# Reshaping a minibinder against a Periconia gamma-glutamylcyclotransferase

The surface covered by this binder centres on a patch of leucines, phenylalanines and alanines, contributed by short helices and bordered by polar, often acidic loops. It belongs to a putative gamma-glutamylcyclotransferase from Periconia. All structures and outcomes here are computed predictions, not measurements.

Target sequence: MGAQPHTAFFYGTLMSPTVLALALQAPKSKDLNPTPAVLPAYTRRRVQNAAYPAIIPSTSSHSVQGMLISGLSDADIKALDRFEGDEYQRVEVKVRVVSSLSSASSQSAEGEGEEVEAETYIWIAGEDHLEDEEWDFERFVKEEMGGFLAGEGL

Starting binder, 90 residues: DEEEPLSEEEREAMRALMRLFAEFFPGEPADFEAFERVALRFFRHMREEGDFDALLRAAAESPEAAYSVFASRWGERHREGRRARRRREQ

At the start, the binder's helix 1 lay near target Thr18 and Ala21, and helix 2 ran along target Leu149 to Glu152. Helix 4 set Trp74 against target Leu22, Phe83, Phe148 and Leu149, then extended charged side chains toward the loops.

A script chose the substitutions, and each trial was compared with the parent, the best design up to that point. Below, residues belong to the binder unless marked as the target's.

## Trial 1: V38W + R77L

With V38W + R77L, the design ranked about the same, and the parent stayed. On helix 2, tryptophan kept Val38's contacts with target Leu149 and Ala150 but lost target Gly146. On helix 4, leucine could not replace Arg77's hydrogen bond to the target Gly151 backbone, suggesting that this bond was dispensable.

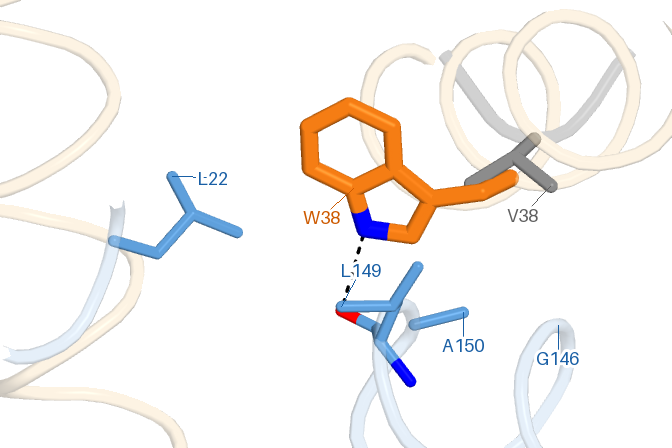
V38W near target Gly146, Leu149 and Ala150, with the old side chain gray, the new one orange and target residues blue. Here and below, any dashes link polar atoms that lie close in one sampled model; a bond that most other predictions lack is treated as absent in the text.

## Trial 2: F24M + W74F + R77H

F24M + W74F + R77H was predicted to bind more weakly and was dropped. Phe74 still reached target Leu22 and Leu149, but lost target Phe83 and Phe148 and the backbone hydrogen bonds. Phenylalanine is smaller than tryptophan and has no ring NH, which may explain the decline. However, Met24 also lost target Ala21, and His77 moved its hydrogen bond to the target Ala150 backbone.

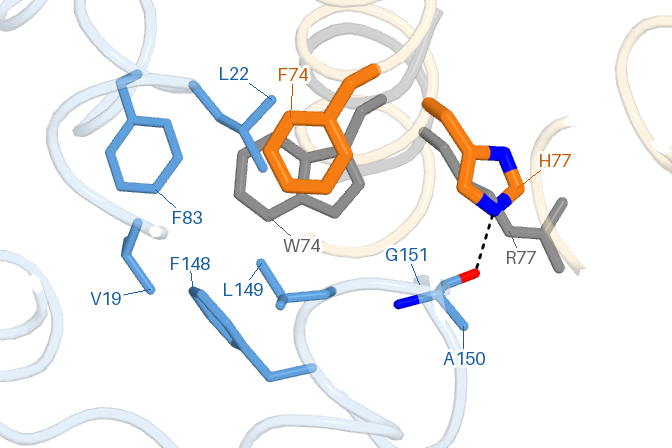
W74F and R77H with target Leu22, Phe83 and Phe148 to Gly151.

## Trial 3: Y67W + R85K

Y67W + R85K ranked better and became the parent. On helix 4, Trp67 kept only target Ala21 from tyrosine's wider reach. Lys85 gave up arginine's hydrogen bond to target Tyr52 and salt bridge to target Glu87, bonding instead to the target Gln48 backbone. These contacts do not readily explain the gain.

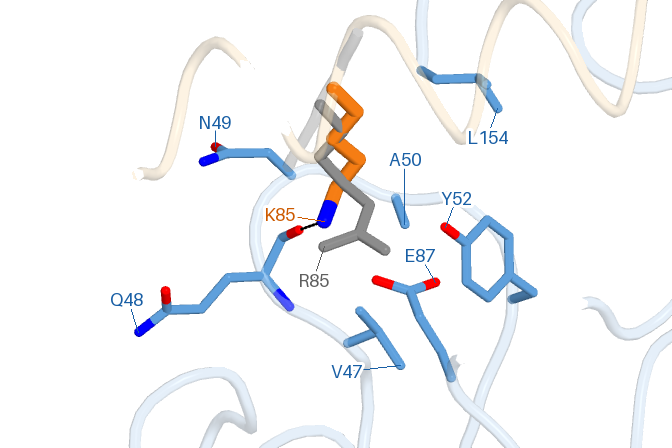
R85K among target Gln48, Asn49, Ala50, Tyr52 and Glu87.

## Trial 4: F35Y + A71G

F35Y + A71G gave a poorer predicted binder, which was set aside. Phe35, on helix 2, had rested against target Thr18, whereas tyrosine found no lasting partner. Position 71 only grazed target Leu22 and Gln25 before and after. The added hydroxyl may have fitted badly, or glycine may have loosened helix 4.

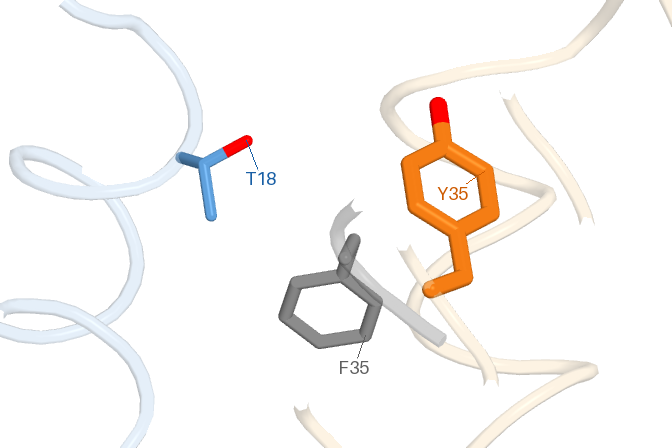
F35Y beside target Thr18.

## Trial 5: K85R + R86K

K85R + R86K left predicted binding essentially unchanged, so Lys85 and Arg86 remained. Arg85 recovered its links to target Tyr52 and Glu87, and Lys86 preserved the salt bridge to target Asp86. Either basic residue seemed to suit this acidic edge, hinting that Trp67 mattered more than Lys85 in trial 3.

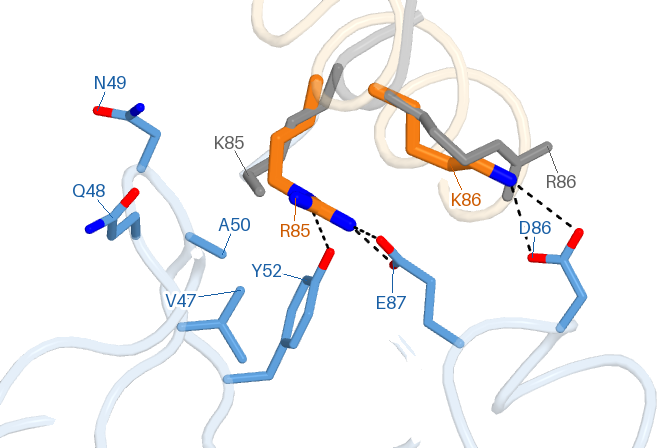
K85R and R86K near target Asn49, Tyr52, Asp86 and Glu87.

## Trial 6: H78L + G81Y

The H78L + G81Y variant ranked worse and was discarded. On helix 4, His78 had touched target Phe83 and Phe148, while leucine reached only the former. Tyr81 added contact with target Gly153 and Leu154, but perhaps that could not offset losing a ring against target Phe148.

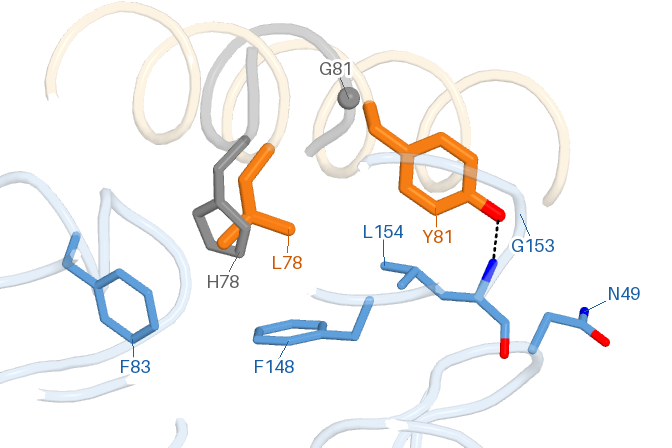
H78L and G81Y with target Phe83, Phe148, Gly153 and Leu154.

## Trial 7: E64M + W74Y + E89M

E64M + W74Y + E89M ranked far worse and was rejected. The complex could not be modelled reliably, leaving the new contacts unknown. Glu64 had formed a salt bridge with target Lys28, and Glu89 had been peripheral. Trp74 had occupied the hydrophobic centre, so its replacement is a plausible cause, echoing trial 2.

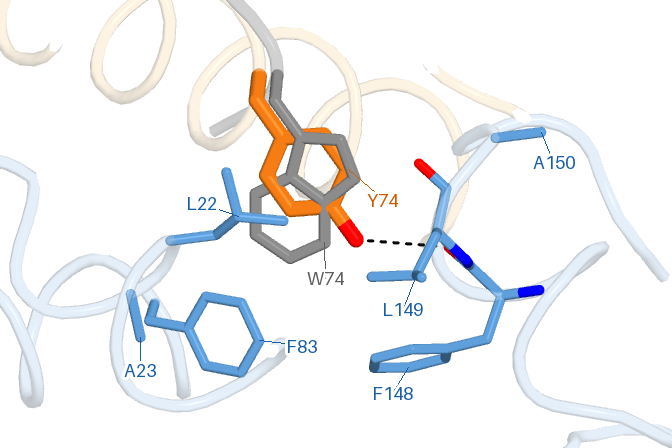
W74Y with target Leu22, Phe83, Phe148 and Leu149.

## Trial 8: A34L + G75V

A34L + G75V was predicted to bind much more tightly, and both substitutions were carried forward. Neither original residue had held a lasting target contact. Now Leu34 on helix 2 met target Leu149, and Val75 on helix 4 met target Gln25, while His45 gained hydrogen bonds to target Ala150 and Glu152. The larger nonpolar side chains probably filled spare room, though their contributions cannot be separated.

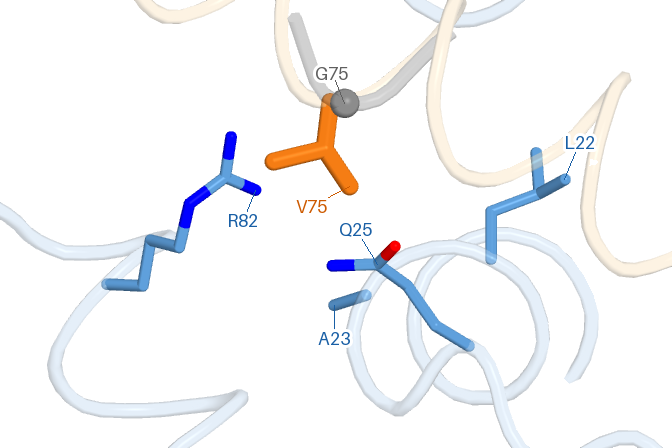
G75V near target Leu22, Ala23, Gln25 and Arg82.

## Trial 9: L20I + F25L

After L20I + F25L, the ranking hardly moved and the parent was kept. Ile20, on helix 1, touched target Pro27 as leucine had. In the following loop, Leu25 retained target Pro17 and Thr18 while trading target Ala21 for Leu32. An aliphatic side chain apparently served about as well as a ring here.

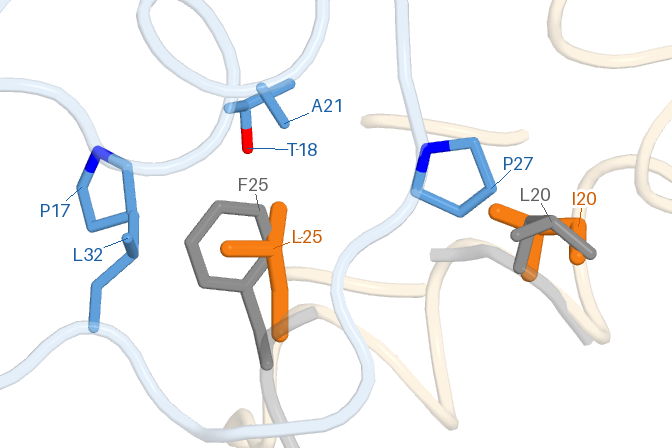
F25L and L20I with target Pro17, Thr18, Ala21, Pro27 and Leu32.

## Trial 10: F24M + R41E

F24M + R41E was neither a better nor a poorer predicted binder, and was not retained. Met24 kept target Ala21 but lost target Leu32. Reversing the charge at position 41 on helix 2 removed the salt bridge to target Glu152, and His45 lost its hydrogen bonds too. These polar links may have contributed little, unless methionine compensated.

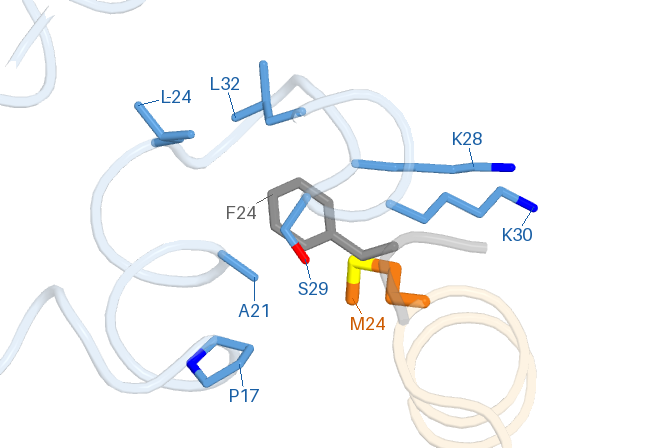
F24M near target Pro17, Ala21 and Leu32.

## Trial 11: L20A + E23Y + E89H

L20A + E23Y + E89H ranked level with the parent, which stayed. On helix 1, alanine largely withdrew from target Pro27 as Tyr23 moved onto it, possibly an even exchange. His89 lost glutamate's hydrogen bond to target Asn49.

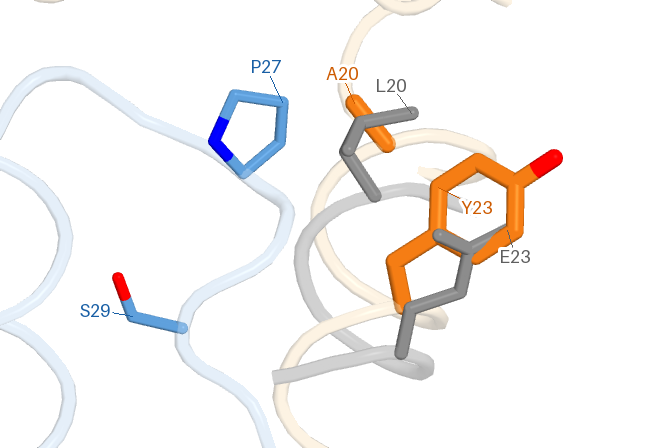
E23Y and L20A beside target Pro27 and Ser29.

## Trial 12: F24Y + H45W + E89R

Predicted binding weakened with F24Y + H45W + E89R, and none was kept. Tyr24 shifted from target Ala21 and Leu32 to target Pro27 and Lys28. Trp45 lost histidine's hold on target Ala150 and Glu152, while Arg89 gained a salt bridge to target Glu87. His45's bonds had also vanished in neutral trials, so tryptophan's bulk or the shift at position 24 may have mattered more.

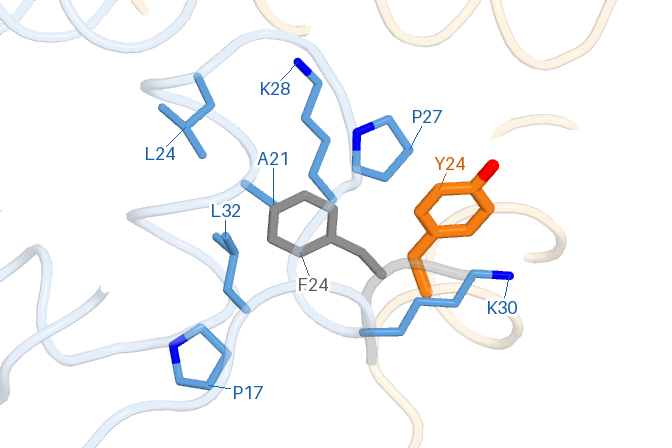
F24Y among target Ala21, Pro27, Lys28 and Leu32.

## Trial 13: F24M + D31E + R77H

F24M + D31E + R77H produced a better predicted binder and the next parent. Met24 lay against target Ala21 and Pro27. On helix 2, the longer Glu31 hydrogen-bonded to target Thr18, where aspartate had made no lasting contact. His77 preserved arginine's bond to the target Gly151 backbone. F24M and R77H had also appeared in trial 2, which points toward W74F as the liability there, although the parents differed.

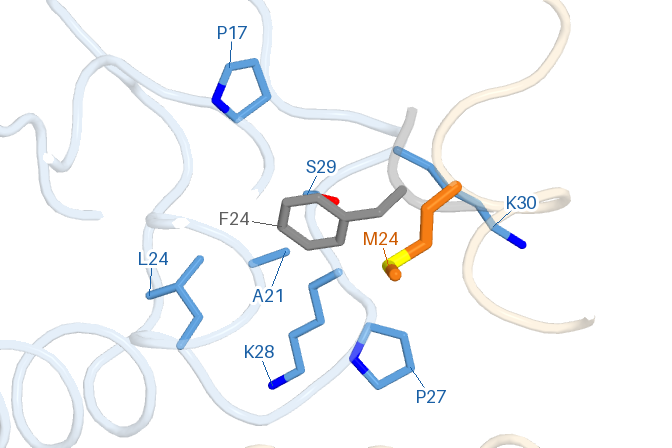
F24M near target Ala21 and Pro27.

## Trial 14: F21H + V38A + E64D

F21H + V38A + E64D made no real difference to the ranking and was left behind. His21 on helix 1 turned a glancing contact with target Thr18 into a hydrogen bond, and Asp64 reached target Pro27. Ala38 lost target Gly146 but kept target Leu149 and Ala150, so position 38 seemed to tolerate shrinking here.

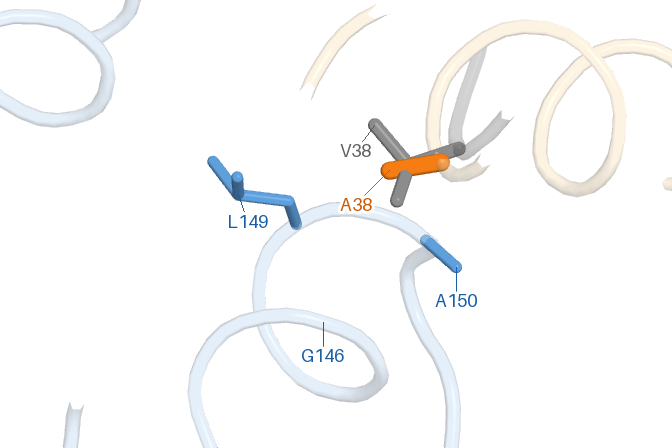
V38A facing target Gly146, Leu149 and Ala150.

## Trial 15: S72T + H78A

S72T + H78A was predicted to bind far more weakly, so the parent stood. Thr72 gained a hydrogen bond to target Gln25. Ala78, however, lost histidine's contact with target Phe148 and its bond to that residue's backbone. Together with trial 6, this suggests that the flat, polar imidazole suited the site better than aliphatic side chains.

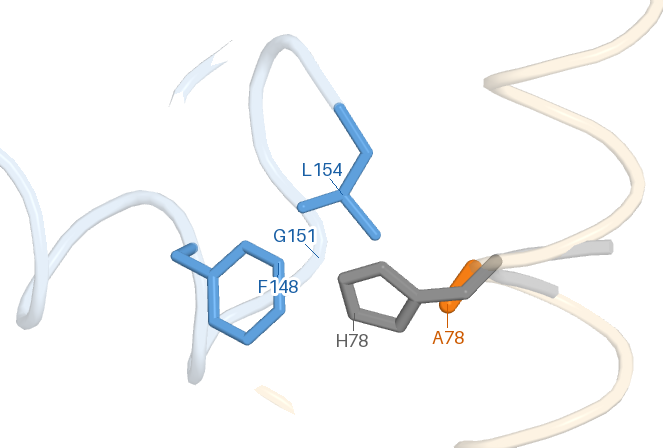
H78A with target Phe148, Gly151 and Leu154.

## Trial 16: V38A + F42V

V38A + F42V ranked worse and was not adopted. Ala38 again lost target Gly146. Val42 touched target Ala150 in place of Gly151, and nearby His45 lost its backbone bonds to both. Since V38A had been tolerated in trial 14, F42V or the combined loss of bulk on helix 2 was the likelier cause.

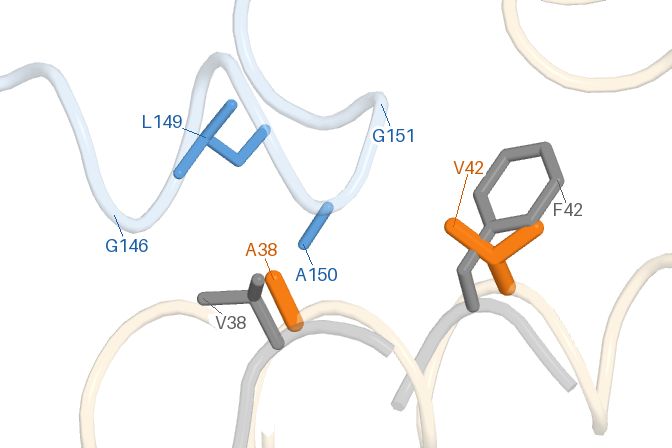
V38A and F42V along target Gly146 and Leu149 to Gly151.

## Trial 17: M24Q + V38F + R41W

M24Q + V38F + R41W was a much poorer predicted binder and was dropped. Polar Gln24 lost target Ala21, Phe38 lost target Gly146, and Trp41 lost the salt bridge to target Glu152. A large residue at 38 and loss of that bridge had each been tolerated before. Crowding between the neighbouring new rings, or glutamine on a nonpolar patch, may explain the drop.

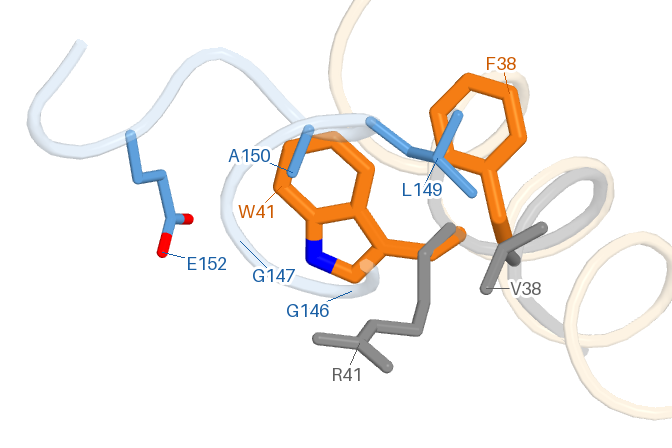
V38F and R41W against target Gly146, Leu149, Ala150 and Glu152.

## What this target wants from a binder

The best design came from trial 13 and ranked far better than the start, with a confidently predicted interface. It carried F24M + D31E + A34L + Y67W + G75V + R77H + R85K.

Final sequence: DEEEPLSEEEREAMRALMRLFAEMFPGEPAEFELFERVALRFFRHMREEGDFDALLRAAAESPEAAWSVFASRWVEHHREGRRAKRRREQ

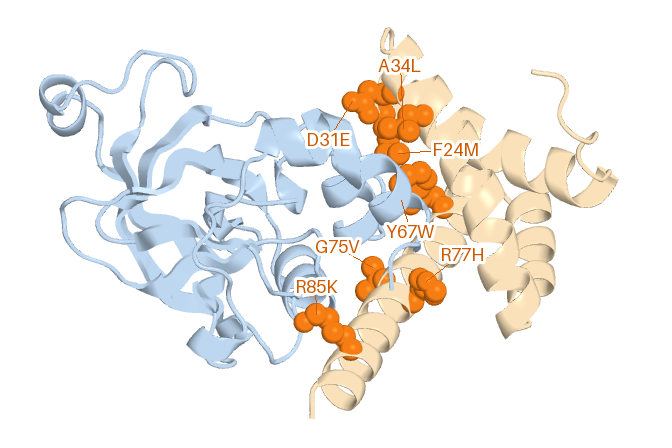
The whole final complex, with the target pale blue, the binder pale orange and side chains that differ from the start as orange spheres.

The predictions favored a hydrophobic centre carried by helix 4: Trp74 against target Leu22, Phe83, Phe148 and Leu149, with His78 at target Phe148. Every variant replacing either ranked worse, though always alongside other substitutions. Around them, Trp67 covered target Ala21 and Leu22, and Val75 met target Gln25 and Phe83. Valine arrived with Leu34 in the largest predicted gain, although Leu34's own contact was not consistently present.

On helix 2, the predictions favored keeping Phe35, Phe42 and His45, with Glu31 reaching target Thr18. Position 38 was more forgiving. At the edges, methionine or phenylalanine suited position 24, and either lysine or arginine suited 85 and 86.

The predictions disfavored smaller rings at 74, aliphatic residues at 78, and shrinking 38 and 42 together. Variants with tyrosine or glutamine at 24, or paired rings at 38 and 41, also ranked worse. Added peripheral hydrogen bonds and salt bridges were no guarantee of tighter predicted binding.